Researcher: How does a minibinder grip a surface that mixes opposite charges, exposed backbone and small hydrophobic patches? That is the problem at this site on a Rieske domain-containing protein from Nitrospina sp.

Target: MAAHKVANISELNEGECKTYTVEGQSIAVFNVGGKFTAIDDTCAHRGGSLGSGTLEGDIVTCPLHGWQYDVTTGECKMNPQVTLKSFEVKVDGDSLVLEV

Starting binder, 82 residues: GPFDGEEYLRVRFRYLRRGRERELTVYFDRDFFEDEGDEEADRTFRRLRRDPRVRRKFRRHHRRMFRFFPGVRLLSMTIEAV

Here is the predicted structure of the unmutated complex.
């Protein structure tokens, strides 16, 4: 496990999500009501980018075909046998730090 | 298209949630239609975007996407070929 600064907290506002590449992995990070969560960026359906999707509450909608995920657990709402990997996100001062 | 050289229908769902107007944009390729045995997959996207059956399919899909969100009401859909 290694800690990586990916952004300043000011770069990801409440209700927003963005994709970051860390150690060759695409990871989507979400600001859910001032709390930050992170899951694998790659939608299990057709590989759409979840960080490019639309966040509503704690549910992200993939821009390709509209598959949905709980961004705090990685659980897919369209197929409950699918759970995307979650990553720990920490705030260190003004920095967002991912544990990979 | 916006992800590759493929054609897509871009659907903008305008909806009301908790008294606020929101918008969700989703892209659909031909595979979305083929899973239902839908012969509409052979038609141009320019014609598909005007088909009432396609509009009903997207309304149903929006309801599915928001089935766990109380109080969501779809206001309109804009469908474009891209």
């Amino acid at each position: 496990m290694a800690a990586h600064k990916v952004a300043n907290i000011s770069e990801l506002n409440e209700g927003e999500c963005k994709t970051y590449t860390v150690e060759g992995q695409s990871i989507a990070v979400f600001n859910v009501g001032g709390k930050f969560t992170a899951i694998d960026d790659t939608c299990a359906h057709r590989g759409g980018s979840l960080g490019s999707g639309t966040l509503e509450g704690d549910i992200v909608t993939c821009p390709l075909h509209g598959w949905q995920y709980d961004v705090t657990t990685g659980e897919c709402k369209m197929n409950p046998q699918v759970t995307l990997k979650s990553f720990e996100v920490k705030v260190d001062g003004d920095s967002l730090v991912l544990e990979v | 298209g916006p992800f590759d050289g493929e054609e897509y229908l871009r659907v903008r769902f305008r909806y009301l949630r908790r008294g606020r107007e929101r918008e969700l944009t989703v892209y659909f390729d031909r595979d979305f239609f083929e899973d239902e045995g839908d012969e509409e997959a052979d038609r141009t996207f320019r014609r598909l975007r005007r088909d009432p059956r396609v509009r009903r399919k997207f309304r149903r899909h929006h309801r599915r996407m928001f089935r766990f969100f109380p109080g969501v009401r779809l206001l309109s859909m804009t469908i474009e070929a891209v």

Modeller: The structures are computed, so every effect on binding is a prediction rather than a measurement. The binder's second strand makes backbone hydrogen bonds to target P63 and H65, while its charged side chains meet target E56 and R46. Each step is compared with the parent, the best design so far. Residues are the binder's unless marked as the target's.

Researcher: What do F66M and R67K do together?

Modeller: Predicted binding is about unchanged, so the parent stays. Neither residue at 66, in the third helix, holds a lasting target contact. The loop's R67 hydrogen bonds to the backbone of target K77; lysine does not, but F68 now rests against that residue, perhaps compensating.

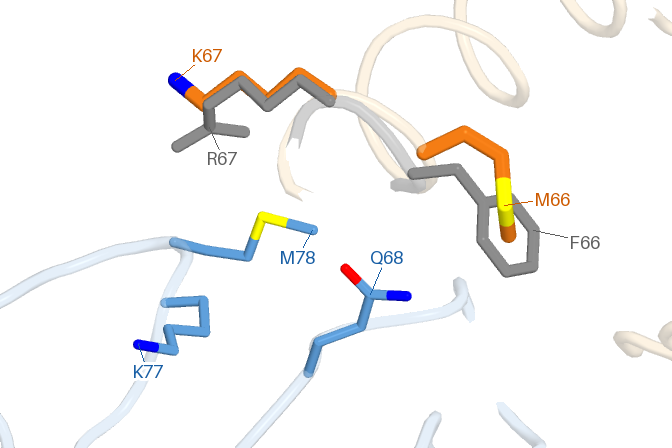
F66M and R67K near target Q68, K77 and M78, with old side chains gray, new ones orange and target residues blue. Here and below, any dashes link polar atoms that lie close in one sampled model; the text counts only contacts that most of the models share.

Researcher: And R64W, in the same helix?

Modeller: The model sees no real difference. Arginine grazes target Q68 and M78, and tryptophan only the latter, suggesting a peripheral position. The mutation is not kept.

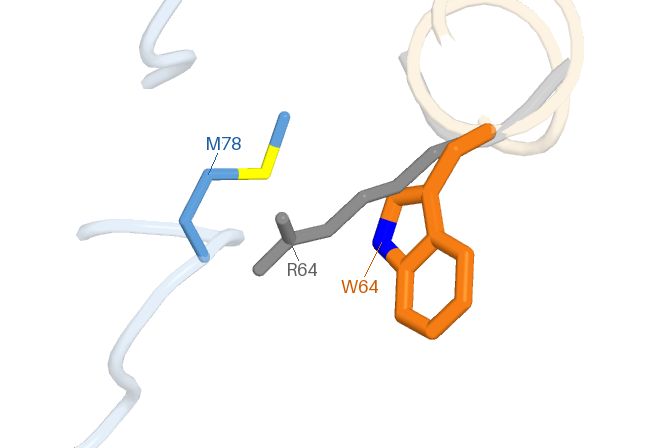
R64W beside target M78.

Researcher: What about F28L, in the second strand?

Modeller: It is predicted to bind worse. Leucine still meets target H65, but the binder shifts, and Y8, V26 and Y27 lose packing against the target's loop from P63 to H65. The larger ring may help seat the strand.

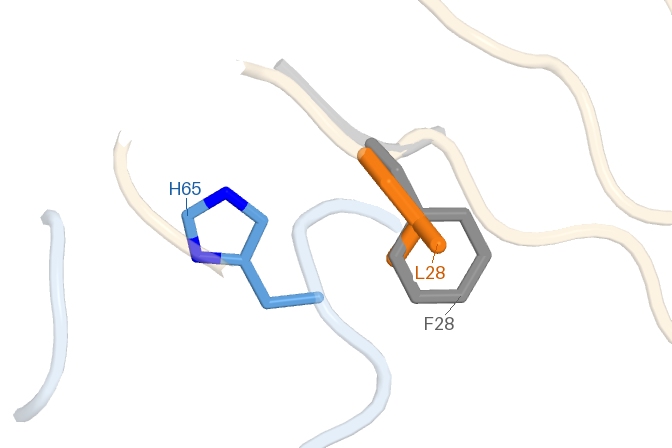
F28L beside target H65.

Researcher: Suppose F28L comes with L24K.

Modeller: That is a large predicted loss, with no reliable placement of the binder. L24, on the same strand, lies against target T54 and T61. Since the pair fares worse than F28L alone, a charge probably suits that threonine patch poorly.

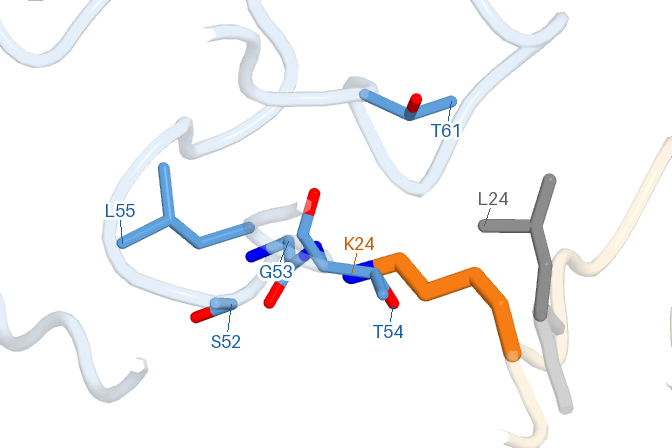
L24K overlaid on the parent's pose, near target T54 and T61.

Researcher: How does Y15F fare, in the first strand?

Modeller: It is about as likely to bind, by the model, and the parent stays. Removing the hydroxyl removes a hydrogen bond to target E56, while D35 gains one to target H45. The tyrosine's bond appears dispensable here.

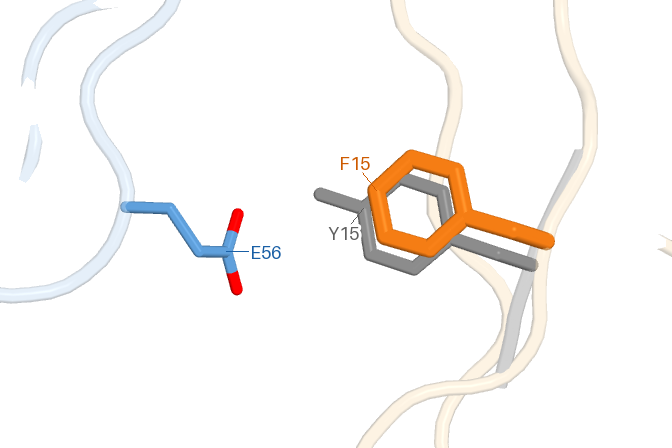
Y15F beside target E56.

Researcher: And F28Q?

Modeller: Predicted binding is far worse. The ring that lay against target H65 becomes a polar amide, and no convincing complex emerges. Taken with leucine's result, this suggests that both hydrophobicity and shape matter here.

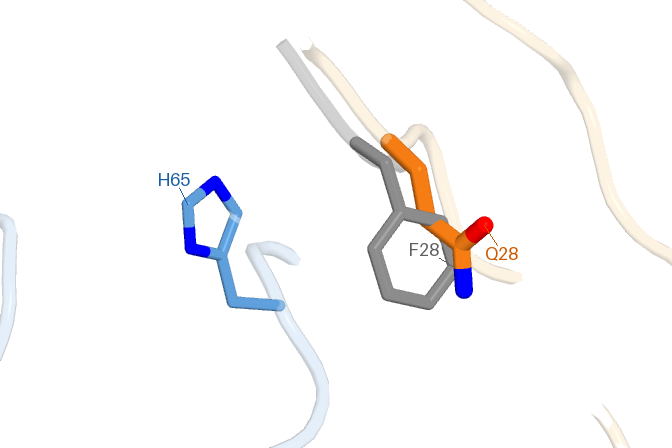
F28Q overlaid on the parent's pose, beside target H65.

Researcher: What does D31L do, in the first helix?

Modeller: It brings a predicted loss. Leucine touches target R46 as aspartate did, but cannot form the salt bridge, which is the likely cost.

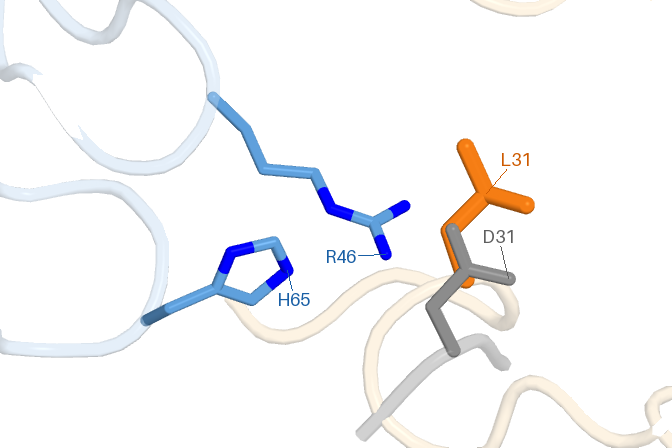
D31L near target R46 and H65.

Researcher: And D31N at that position?

Modeller: By the model, it is far less likely to bind, and its placement is uncertain. Asparagine keeps aspartate's size without its charge, again pointing to the salt bridge with target R46. The contacts do not explain why it fares worse than leucine.

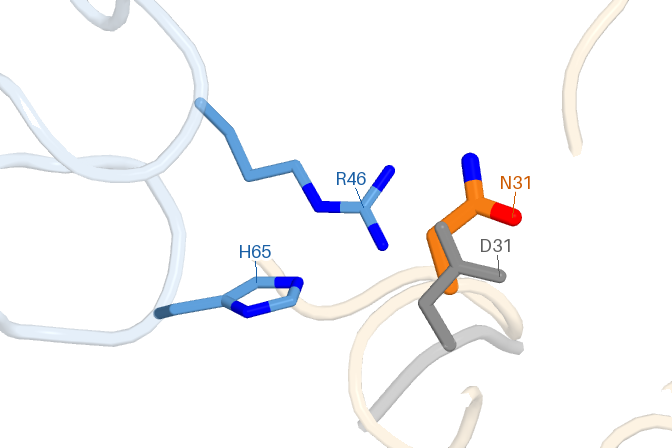
D31N overlaid on the parent's pose, near target R46 and H65.

Researcher: What about R22T, in the second strand?

Modeller: This variant is predicted to bind worse. Arginine forms a salt bridge with target E56, which the short, neutral threonine hardly reaches.

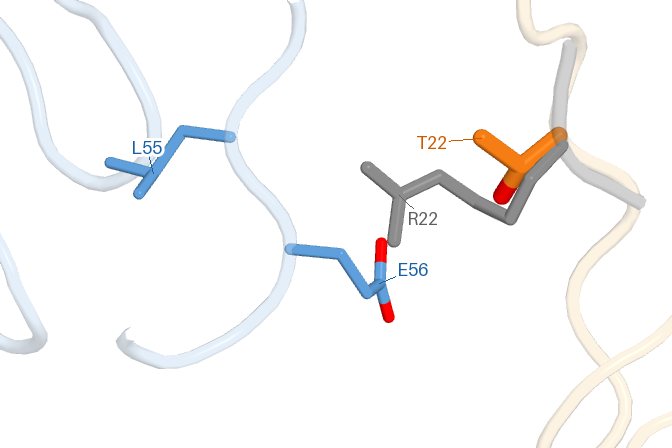
R22T near target L55 and E56.

Researcher: What happens with M65F, in the third helix?

Modeller: It gives a predicted gain and becomes the parent. Methionine lay against target G66 and Q68, with a backbone hydrogen bond to the latter. Phenylalanine shows no persistent contact at this step, and H61 loses its hydrogen bond to target H65, so the contacts leave the gain unexplained.

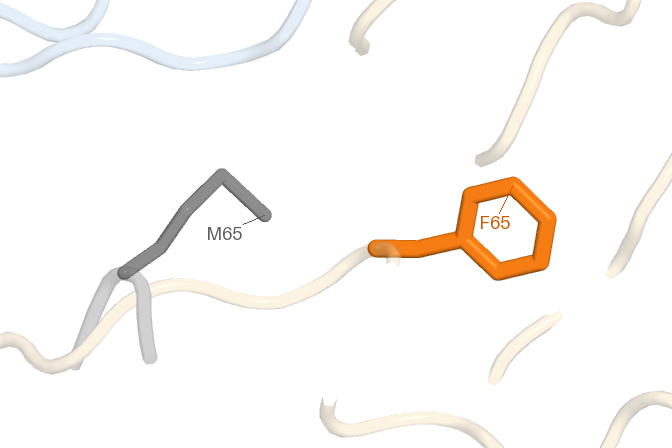
M65F, with the earlier binder overlaid on the variant's pose.

Researcher: And F69W, in the following loop?

Modeller: The design is more likely to bind, by the model, so F69W joins M65F in the parent. Both rings lie against target E56 and I59, but the broader indole may cover them better. R67 also gains a hydrogen bond to target Q68.

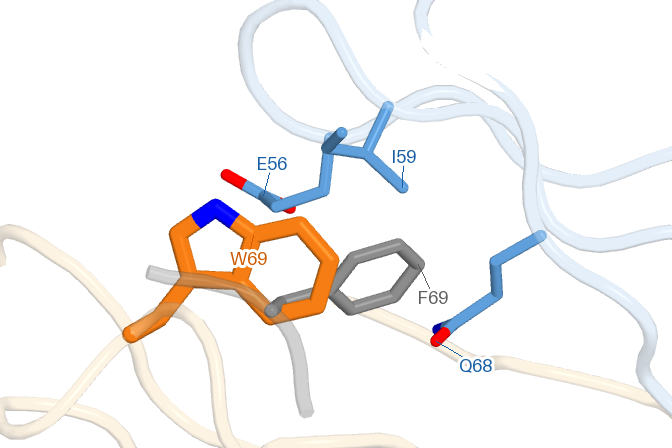
F69W near target E56, I59 and Q68, with the earlier binder overlaid on the variant's pose.

Researcher: How does R22A compare?

Modeller: It is a predicted loss. In this parent, arginine both pairs with target E56 and hydrogen bonds to the backbone of target L55. Alanine does neither. As with threonine, the missing reach and charge probably matter.

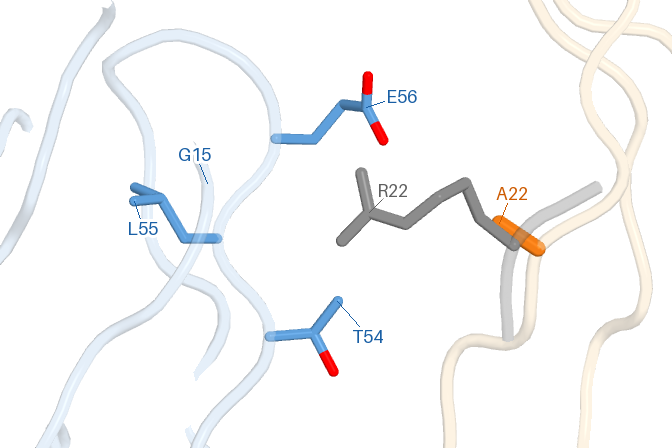
R22A near target G15, T54, L55 and E56.

Researcher: What about Y15W with Y27F?

Modeller: Together they are predicted to bind far worse, with no dependable docking. Y15 hydrogen bonded to target E56, while Y27 rested on target P63 and made the second strand's backbone bonds. Phenylalanine could in principle keep those bonds, but this step cannot assign the blame.

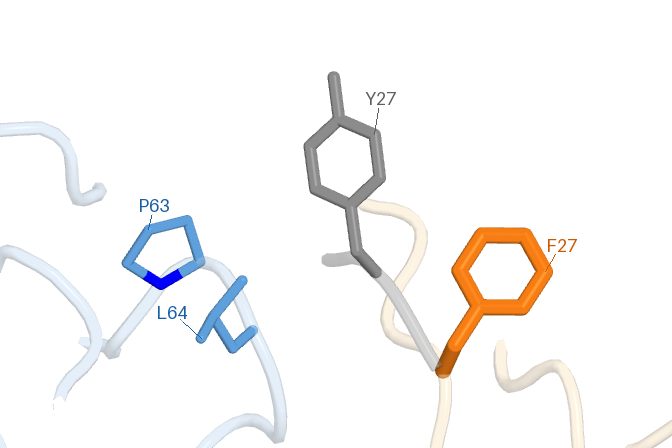
Y27F near target P63 and L64.

Researcher: And Y15K with F65L?

Modeller: The predicted loss is large. K15 forms a salt bridge with target E56, but R17 loses its own, suggesting competition for one carboxylate. In the current parent, F65 touches target G66 and its backbone bonds to target Q68; leucine keeps neither contact. Either mutation could be responsible.

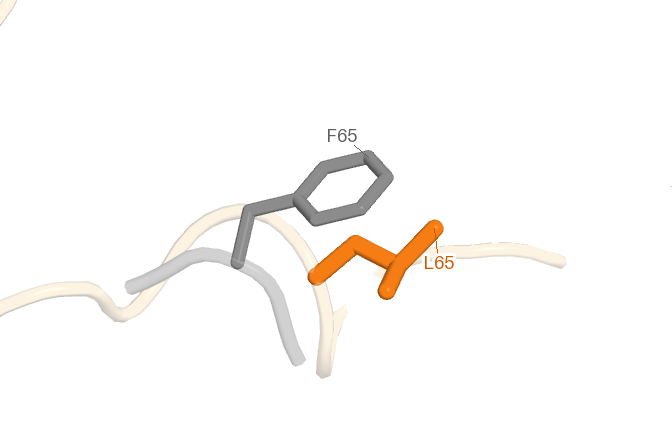
F65L, with the parent overlaid on the variant's pose.

Researcher: What do D31E and F32Y do, in the first helix?

Modeller: They give a large predicted gain, and both enter the parent. Glutamate keeps the salt bridge to target R46, and tyrosine keeps a ring against target H65. Elsewhere, F65 reaches target M78, F68 meets target I59 and R67 bonds to the backbone of target K77, while F28 leaves target H65. The longer acid or the added hydroxyl may let the interface settle better, but neither can be credited alone.

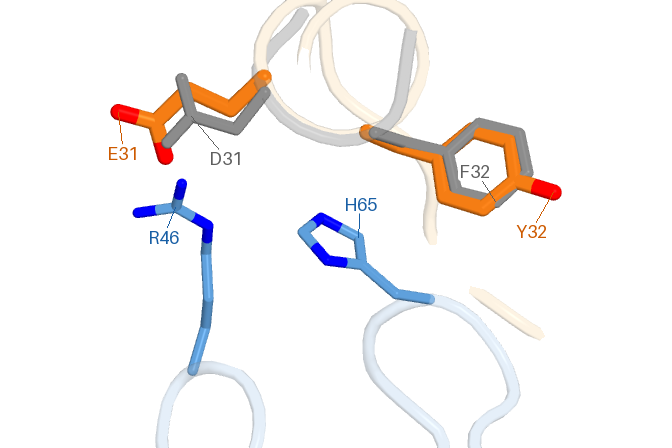
D31E and F32Y near target R46 and H65.

Researcher: How does L24Y fare?

Modeller: It is far less likely to bind, by the model, which cannot place it reliably. Leucine fitted against target T54 and T61, where tyrosine may be too bulky or too polar. The lysine variant also argues for a compact, nonpolar residue.

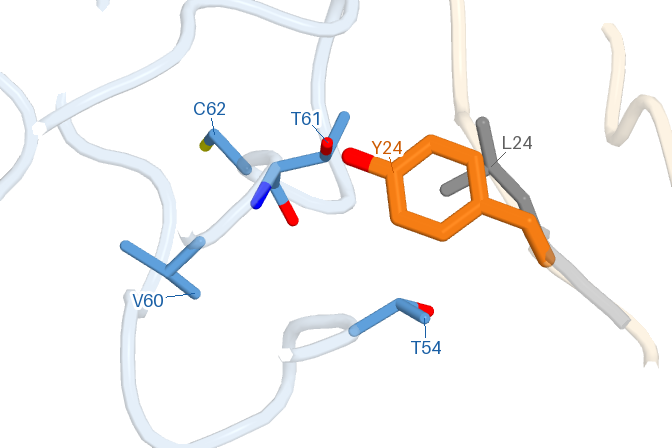
L24Y overlaid on the parent's pose, near target T54 and T61.

Researcher: What about Y15L with V26T?

Modeller: Predicted binding falls sharply, leaving no trustworthy arrangement. Leucine cannot make Y15's hydrogen bond to target E56, and threonine puts a hydroxyl where the second strand's valine nestled against target H65 and G66. Burying it may be costly, though the two effects are not separated.

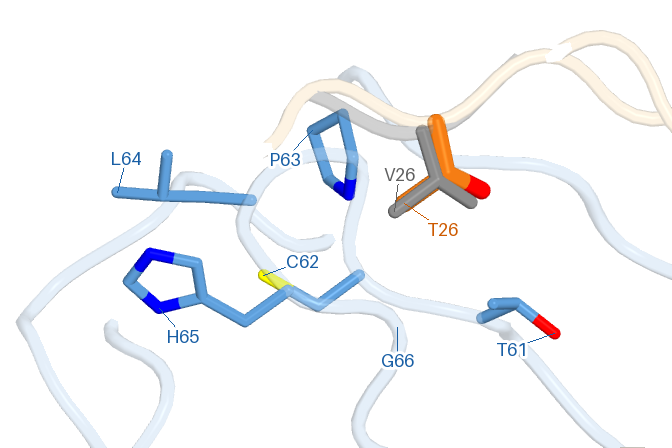
V26T near target T61 through G66.

Researcher: And D29N with F65L?

Modeller: This pair is predicted to bind far worse, and its position on the target is unresolved. The loop residue D29 hydrogen bonded to target H65, and F65 lay against target G66 and M78. Both variants containing F65L fare badly, but each carries another mutation.

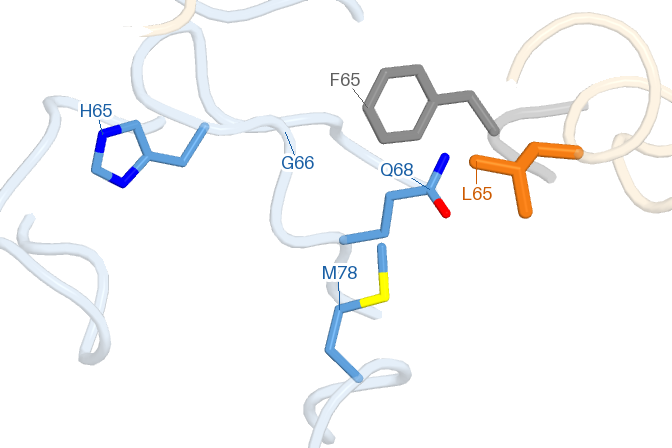
F65L overlaid on the parent's pose, near target H65, G66, Q68 and M78.

Researcher: Which design comes out best overall?

Modeller: The one carrying D31E, F32Y, M65F and F69W. It is predicted to bind far better than the start, with a confidently modelled interface.

Its sequence: GPFDGEEYLRVRFRYLRRGRERELTVYFDREYFEDEGDEEADRTFRRLRRDPRVRRKFRRHHRRFFRFWPGVRLLSMTIEAV

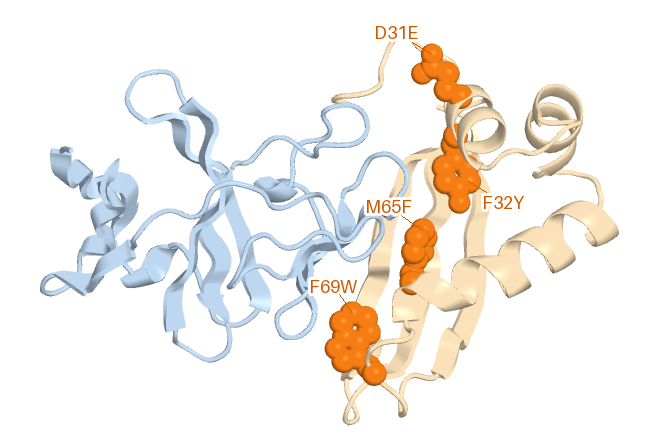
The final complex, with the target pale blue, the binder pale orange and side chains that differ from the start as orange spheres.

Researcher: So what does this target want from a binder?

Modeller: The predictions favor a strand that bonds through Y27's backbone to target P63 and H65, with leucine at 24 against the target's threonines and, less certainly, valine at 26. They favor complementary charges: a long, positive arginine at 22 for target E56, supported by R17, and an acid at 31 for target R46, best as glutamate paired with tyrosine at 32.

They also favor aromatic rings: phenylalanine at 65 near target G66 and M78, and tryptophan at 69 over target E56 and I59. Phenylalanine is preferred at 28 in the starting design, although its direct contact later disappears. They disfavor neutralizing 31, putting short neutral residues at 22, placing charge or bulk at 24, and making 28 smaller or polar.